Engineer: Which surface of the target does this nanobody cover?

Analyst: A patch of strands, loops and a helix end on a serine aminopeptidase S33 domain-containing protein from Nostocales. Every structure and outcome here is a computer prediction, with no laboratory measurement behind it.

Engineer: The target sequence is: MNKQRLKKLLIGDFTGKRMIRSFVVIYTLFAVYVYFRADSMIFLPQPSSYEDTKDIIKLKTRENQQISAVYLPNPTAKYTILYVHGNAEDLGHIRATLKKIRDVGFSVFAYDYRGYGTSQGTPTENAAYQDIDTAYNYLGFAE

The starting nanobody is: EVQLVESGGGVVQPGGSLRLSCVASRINYKLKAVAWYRQTPGNQRDWLATIFTNDDTLYADSVKGRFTVSRDNAKNTVYLQMNSLRPEDTALYYCRDLPRGYWGQGTLVTVSS

Co-folded model of the target and the binder:
Amino acid sequence: MNKQRLKKLLIGDFTGKRMIRSFVVIYTLFAVYVYFRADSMIFLPQPSSYEDTKDIIKLKTRENQQISAVYLPNPTAKYTILYVHGNAEDLGHIRATLKKIRDVGFSVFAYDYRGYGTSQGTPTENAAYQDIDTAYNYLGFAE
Amino acid sequence: EVQLVESGGGVVQPGGSLRLSCVASRINYKLKAVAWYRQTPGNQRDWLATIFTNDDTLYADSVKGRFTVSRDNAKNTVYLQMNSLRPEDTALYYCRDLPRGYWGQGTLVTVSS
Repeated sequence: MNKQRLKKLLIGDFTGKRMIRSFVVIYTLFAVYVYFRADSMIFLPQPSSYEDTKDIIKLKTRENQQISAVYLPNPTAKYTILYVHGNAEDLGHIRATLKKIRDVGFSVFAYDYRGYGTSQGTPTENAAYQDIDTAYNYLGFAE
Repeated sequence: EVQLVESGGGVVQPGGSLRLSCVASRINYKLKAVAWYRQTPGNQRDWLATIFTNDDTLYADSVKGRFTVSRDNAKNTVYLQMNSLRPEDTALYYCRDLPRGYWGQGTLVTVSS
């Protein structure tokens, strides 16, 4: 085995391994980036369309964050709807829709996720699960 | 079937006070979120106040500052304290639980001189 053949083998093997390692590193970095950025790619909080009034209820989550809610009672309703809004709106945006739901025969309870409207905190997937649990328990549905 | 039971209604002078109570007909039915309503003849029931599971309260503007809703978890009872009563507060008063929507039979409050 002469120097030229050994050099060709080492350069080729090194180049191939380096290309594979670079792809794995780039893919891993991209996967880590997406993992930590997923919440900002899904949640689109807007500036609050409303301010806190005496009719805004403040709920405390398990992480001691305050989230805002409204309650629209209907005395003829058998059921209360827990309304969950879209990822780019808040309680001010949906107020008319909530009144329409109430007027067709339901009580309505709606809340802002963390980071929406006048709710505290930052929206994440885990926070969103906890926020709906907070509202659900607040209404007394949990056993 | 669970039914709520209101009590404490009666006749009182203007400016007087009454405390209404709300209990469940079954001892094992835990009251959580409860609302108070009132009804005058010929009208729909008006919402007055709600106490939520965490004891937060919300009041209609017509009674804010005069009525207070509270809970005693040891007795599984929800109360409506009515102060500074006026003749227009004369009505049949109901409690209702929010999870199942059970009503009570109502307790009559009459405010007259």

Numbering runs sequentially along each chain, not by an antibody scheme. What does L58Y in CDR2 do?

Analyst: Computed binding holds about level, so the starting design remains the template, the best design so far. Neither version docks reliably, leaving no contacts to compare.

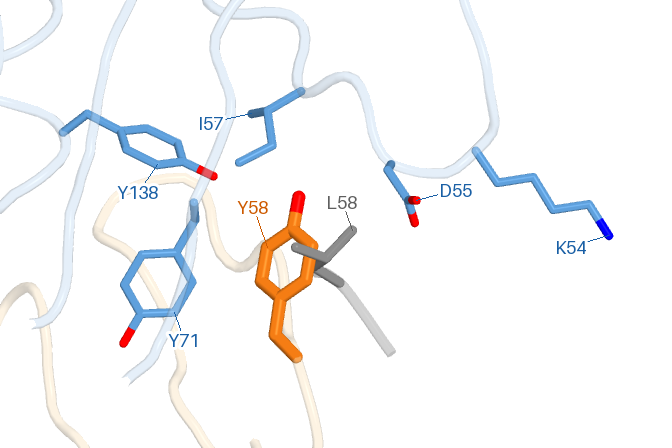
L58Y, with the old side chain gray, the new one orange, and target residues including Ile57, Tyr71 and Tyr138 blue. Here and below, any dashes link polar atoms that lie close in one sampled model; some don't hold up in repeat predictions, and the text doesn't count them.

Engineer: And D55Q, in the same loop?

Analyst: Computed binding goes down, and the template stays. The substitution removes a negative charge, but without a dependable pose the cause is unclear.

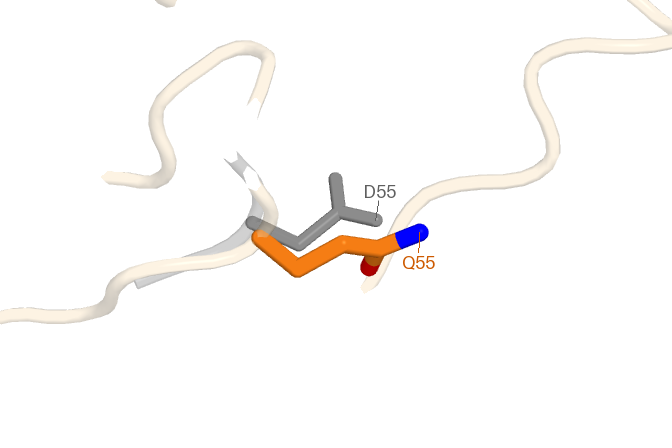
D55Q, with the old binder laid onto the new pose.

Engineer: What about T50I/R96F, in CDR2 and CDR3?

Analyst: Computed binding goes up, making this mutant the template. A credible pose appears, with binder Ile50 against target Tyr71 and binder Phe96 against target Lys78. Nonpolar side chains plausibly suit the tyrosine ring and the lysine's hydrocarbon stem, though neither substitution can be credited alone.

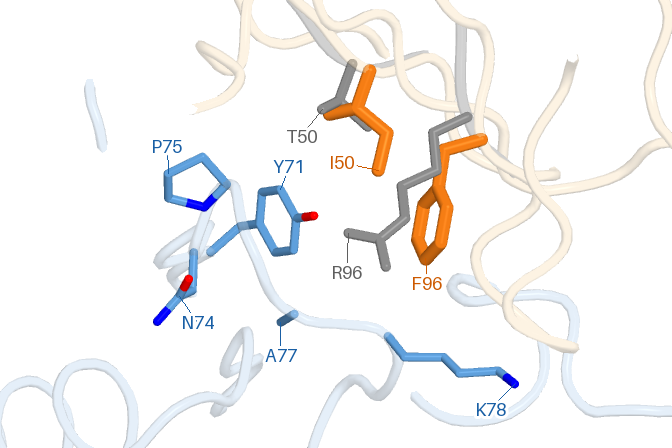
T50I/R96F with target residues including Tyr71, Pro75 and Lys78.

Engineer: How does R100K in CDR3 fare?

Analyst: It sends computed binding sharply up and is carried forward. Binder Arg100 has no consistent partner, while Lys100 just brushes target Lys78 and Glu143. The smaller cation may fit better near the glutamate, but such faint contacts don't explain so large a gain.

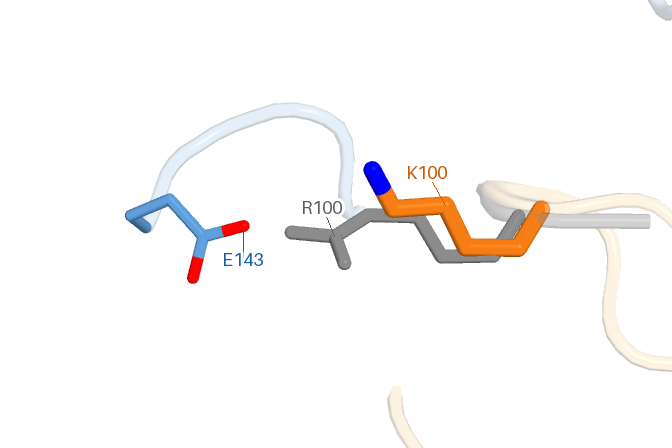
R100K with target Glu143.

Engineer: And D56N/L98T, in CDR2 and CDR3?

Analyst: Computed binding goes far down, so both are dropped. Binder Leu98 nestles among target Tyr71, Thr80, Leu139 and Phe141, whereas the smaller, polar threonine only grazes Thr80 and Phe141. Binder Asn56 still lies against target Tyr138, but trades aspartate's hydrogen bond to it for one to the backbone of target Lys58. Either loss could matter, despite a new salt bridge from binder Lys64 to target Asp55.

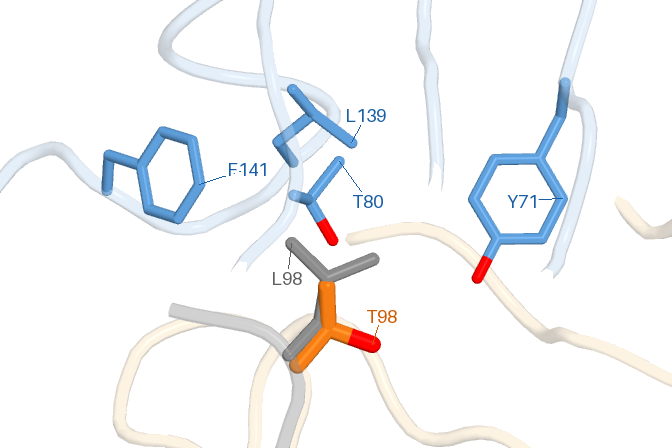
L98T with target Tyr71, Thr80, Leu139 and Phe141.

Engineer: What comes of I50M/L98I?

Analyst: Computed binding goes up, and this becomes the template. Binder Met50 keeps isoleucine's contact with target Tyr71, while binder Ile98 meets the same target residues as leucine, only more lightly. Flexible methionine may settle better against the ring, but the contacts show no clear cause.

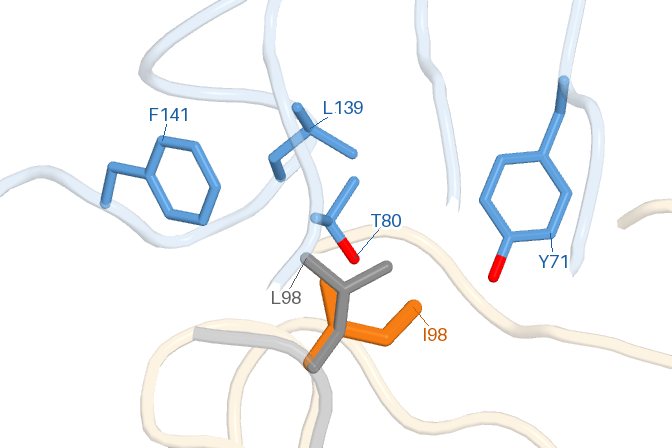
L98I with target Tyr71, Thr80, Leu139 and Phe141.

Engineer: And L58G/I98M?

Analyst: That takes computed binding steeply down, and the template stands. The mutant has no reliable pose. Glycine removes the binder side chain resting on target Ile57 and may loosen the backbone, while methionine replaces the branched side chain near target Leu139 and Phe141. Their effects can't be separated.

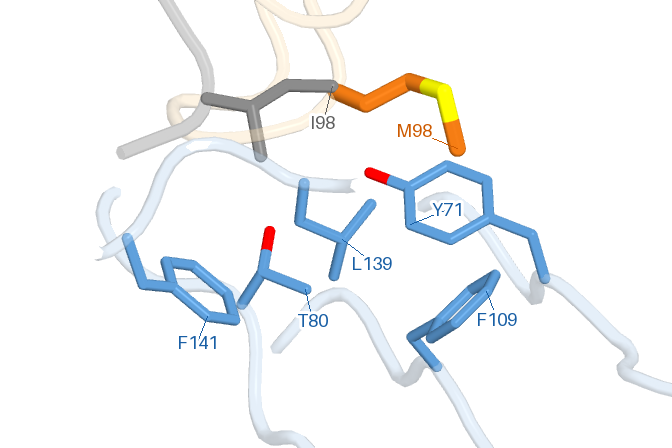
I98M with target residues including Tyr71, Leu139 and Phe141.

Engineer: What happens with I98L/K100R, which restores two starting residues?

Analyst: Computed binding goes down, so neither is kept. Binder Leu98 regains its fuller packing. Binder Arg100 retains the salt bridge to target Glu143 that Lys100 makes in this template, but lacks its backbone hydrogen bond to target Lys78. The result fits the earlier preference for lysine and shows that closer packing needn't improve a design.

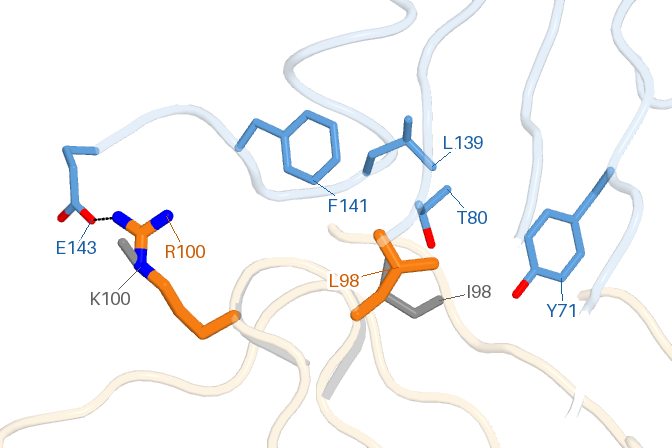
I98L/K100R with target residues including Leu139, Phe141 and Glu143.

Engineer: How about K32Q/K100Q, in CDR1 and CDR3?

Analyst: Computed binding goes a long way down, and both lysines stay. In the template, binder Lys32 lies against target Gly140 and hydrogen-bonds to the backbone of target Ala142, while binder Lys100 pairs with target Glu143. The mutant can't be placed with confidence, perhaps because this end of the target favors positive charge.

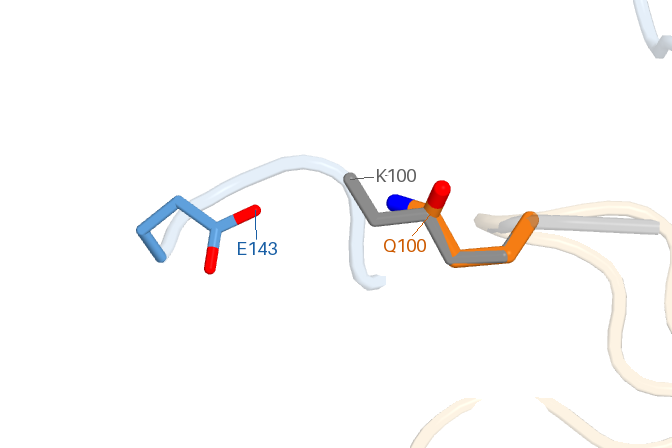
K100Q with target Glu143, the mutant laid onto the template's pose.

Engineer: And A33R/F52Y, in CDR1 and CDR2?

Analyst: The pair drives computed binding far down and is discarded. Binder Ala33 touches target Leu139, and binder Phe52 sits among target Ile57, Phe109 and Tyr138. A bulky cation or an added hydroxyl may be hard to accommodate on this oily surface, though the mutant offers no trustworthy pose to check.

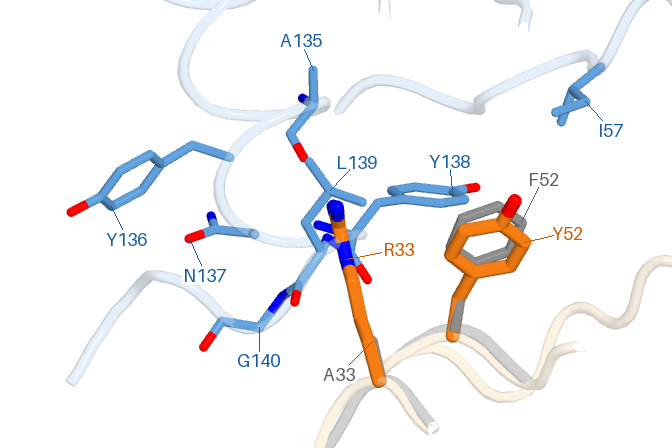
A33R/F52Y laid onto the template's pose, with target residues including Ile57, Tyr138 and Leu139.

Engineer: What does D56E/P99I do?

Analyst: Computed binding goes down heavily, leaving the template unchanged. Binder Asp56 hydrogen-bonds to target Tyr138, and binder Pro99 rests on target Gly140 and Phe141, but the mutant no longer docks convincingly. Glutamate may overreach the hydrogen bond, or CDR3 may need proline's rigidity.

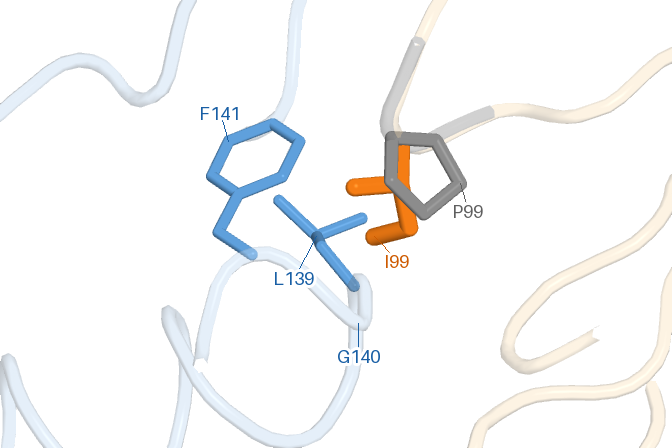
P99I laid onto the template's pose, with target Leu139, Gly140 and Phe141.

Engineer: And K32R on its own?

Analyst: Down goes computed binding, so lysine stays. Binder Arg32 keeps lysine's contacts with target Gly140 and Ala142 and adds hydrogen bonds to the target backbone at Gly140 and Glu143. The contacts don't explain the decline, but charge alone appears insufficient here.

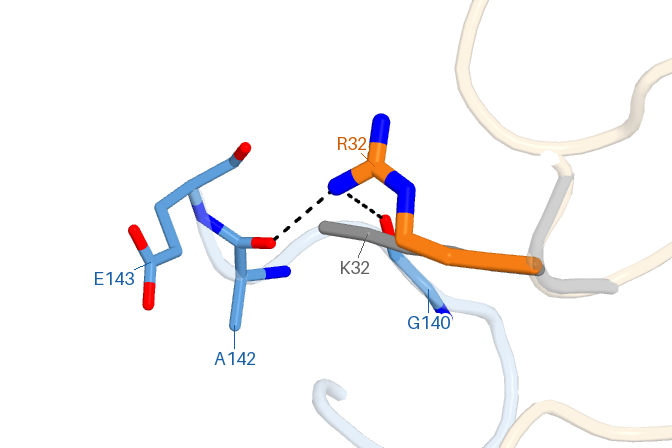
K32R with target Gly140, Ala142 and Glu143.

Engineer: What about F96Y in CDR3?

Analyst: Computed binding goes down, and the template keeps phenylalanine. Binder Phe96 leans on target Lys78, whereas Tyr96 hydrogen-bonds to that residue's backbone instead. The nonpolar contact seems more valuable, possibly because a hydroxyl must give up water to form its bond.

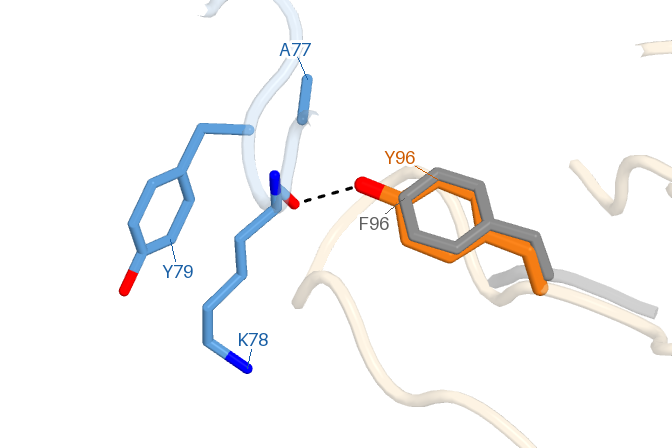
F96Y with target Ala77, Lys78 and Tyr79.

Engineer: And L58R?

Analyst: It pushes computed binding sharply down and isn't kept. Like leucine, binder Arg58 contacts target Ile57, but binder Asp56 loses both its hydrogen bond and its packing with target Tyr138. The long, charged side chain may therefore do its harm by disturbing a neighbor.

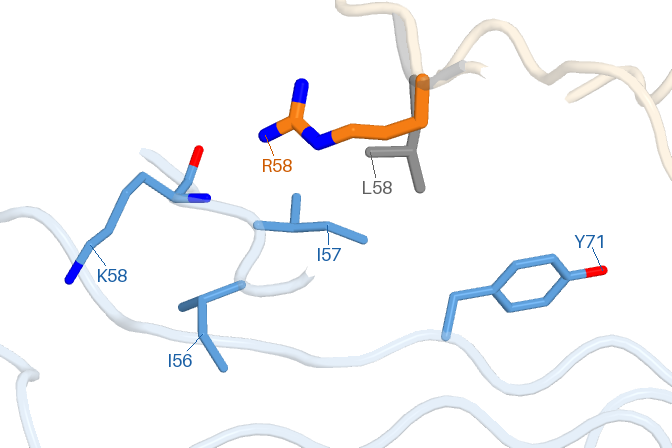
L58R with target Ile56, Ile57, Lys58 and Tyr71.

Engineer: How does N54W/L58F, both in CDR2, turn out?

Analyst: Computed binding goes far down, so the template holds. The nanobody docks differently. Binder Asn54 touches and hydrogen-bonds to target Tyr138, while Trp54 finds no lasting partner, and binder position 58 moves from target Ile57 to Tyr79. One or both larger side chains may not fit the earlier arrangement.

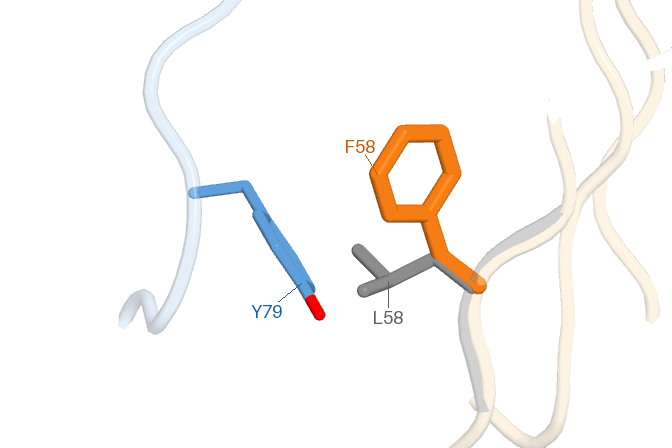
L58F with target Tyr79, the old binder laid onto the new pose.

Engineer: Which design is best overall?

Analyst: The one carrying T50M/R96F/L98I/R100K, with a confidently modelled interface and computed binding far above the start. Its sequence is: EVQLVESGGGVVQPGGSLRLSCVASRINYKLKAVAWYRQTPGNQRDWLAMIFTNDDTLYADSVKGRFTVSRDNAKNTVYLQMNSLRPEDTALYYCFDIPKGYWGQGTLVTVSS

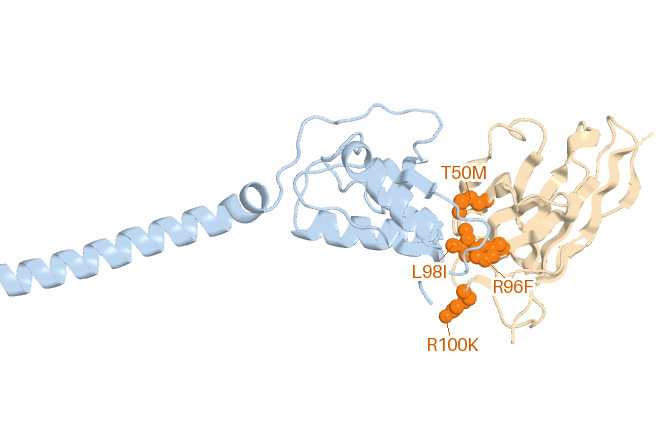
The final complex, with the target pale blue, the binder pale orange, and side chains that differ from the start as orange spheres.

Engineer: So what does this target want from a binder?

Analyst: The predictions favor nonpolar packing alongside well-placed polar groups. Binder Trp47 and Met50 cover target Tyr71, binder Phe52 and Leu58 meet target Ile57, and binder Phe96 lies against target Lys78. Compact Ala33, Ile98 and Pro99 on the binder face the target stretch from Leu139 to Phe141.

Short polar residues, binder Thr53, Asn54 and Asp56, hydrogen-bond around target Tyr138, and lysine is preferred at binder positions 32 and 100, near target Ala142 and Glu143. The framework also sets Tyr37 and Gln44 against target Pro75 and pairs its Asp61 with target Lys54, though no mutant tests these contacts.

The predictions disfavor arginine at binder positions 32, 58 and 100, and tyrosine at 96. Less certainly, since these substitutions come in pairs, they argue against enlarging the residues around target Tyr138 and Leu139, neutralizing both lysines, replacing binder Pro99 or making position 98 polar.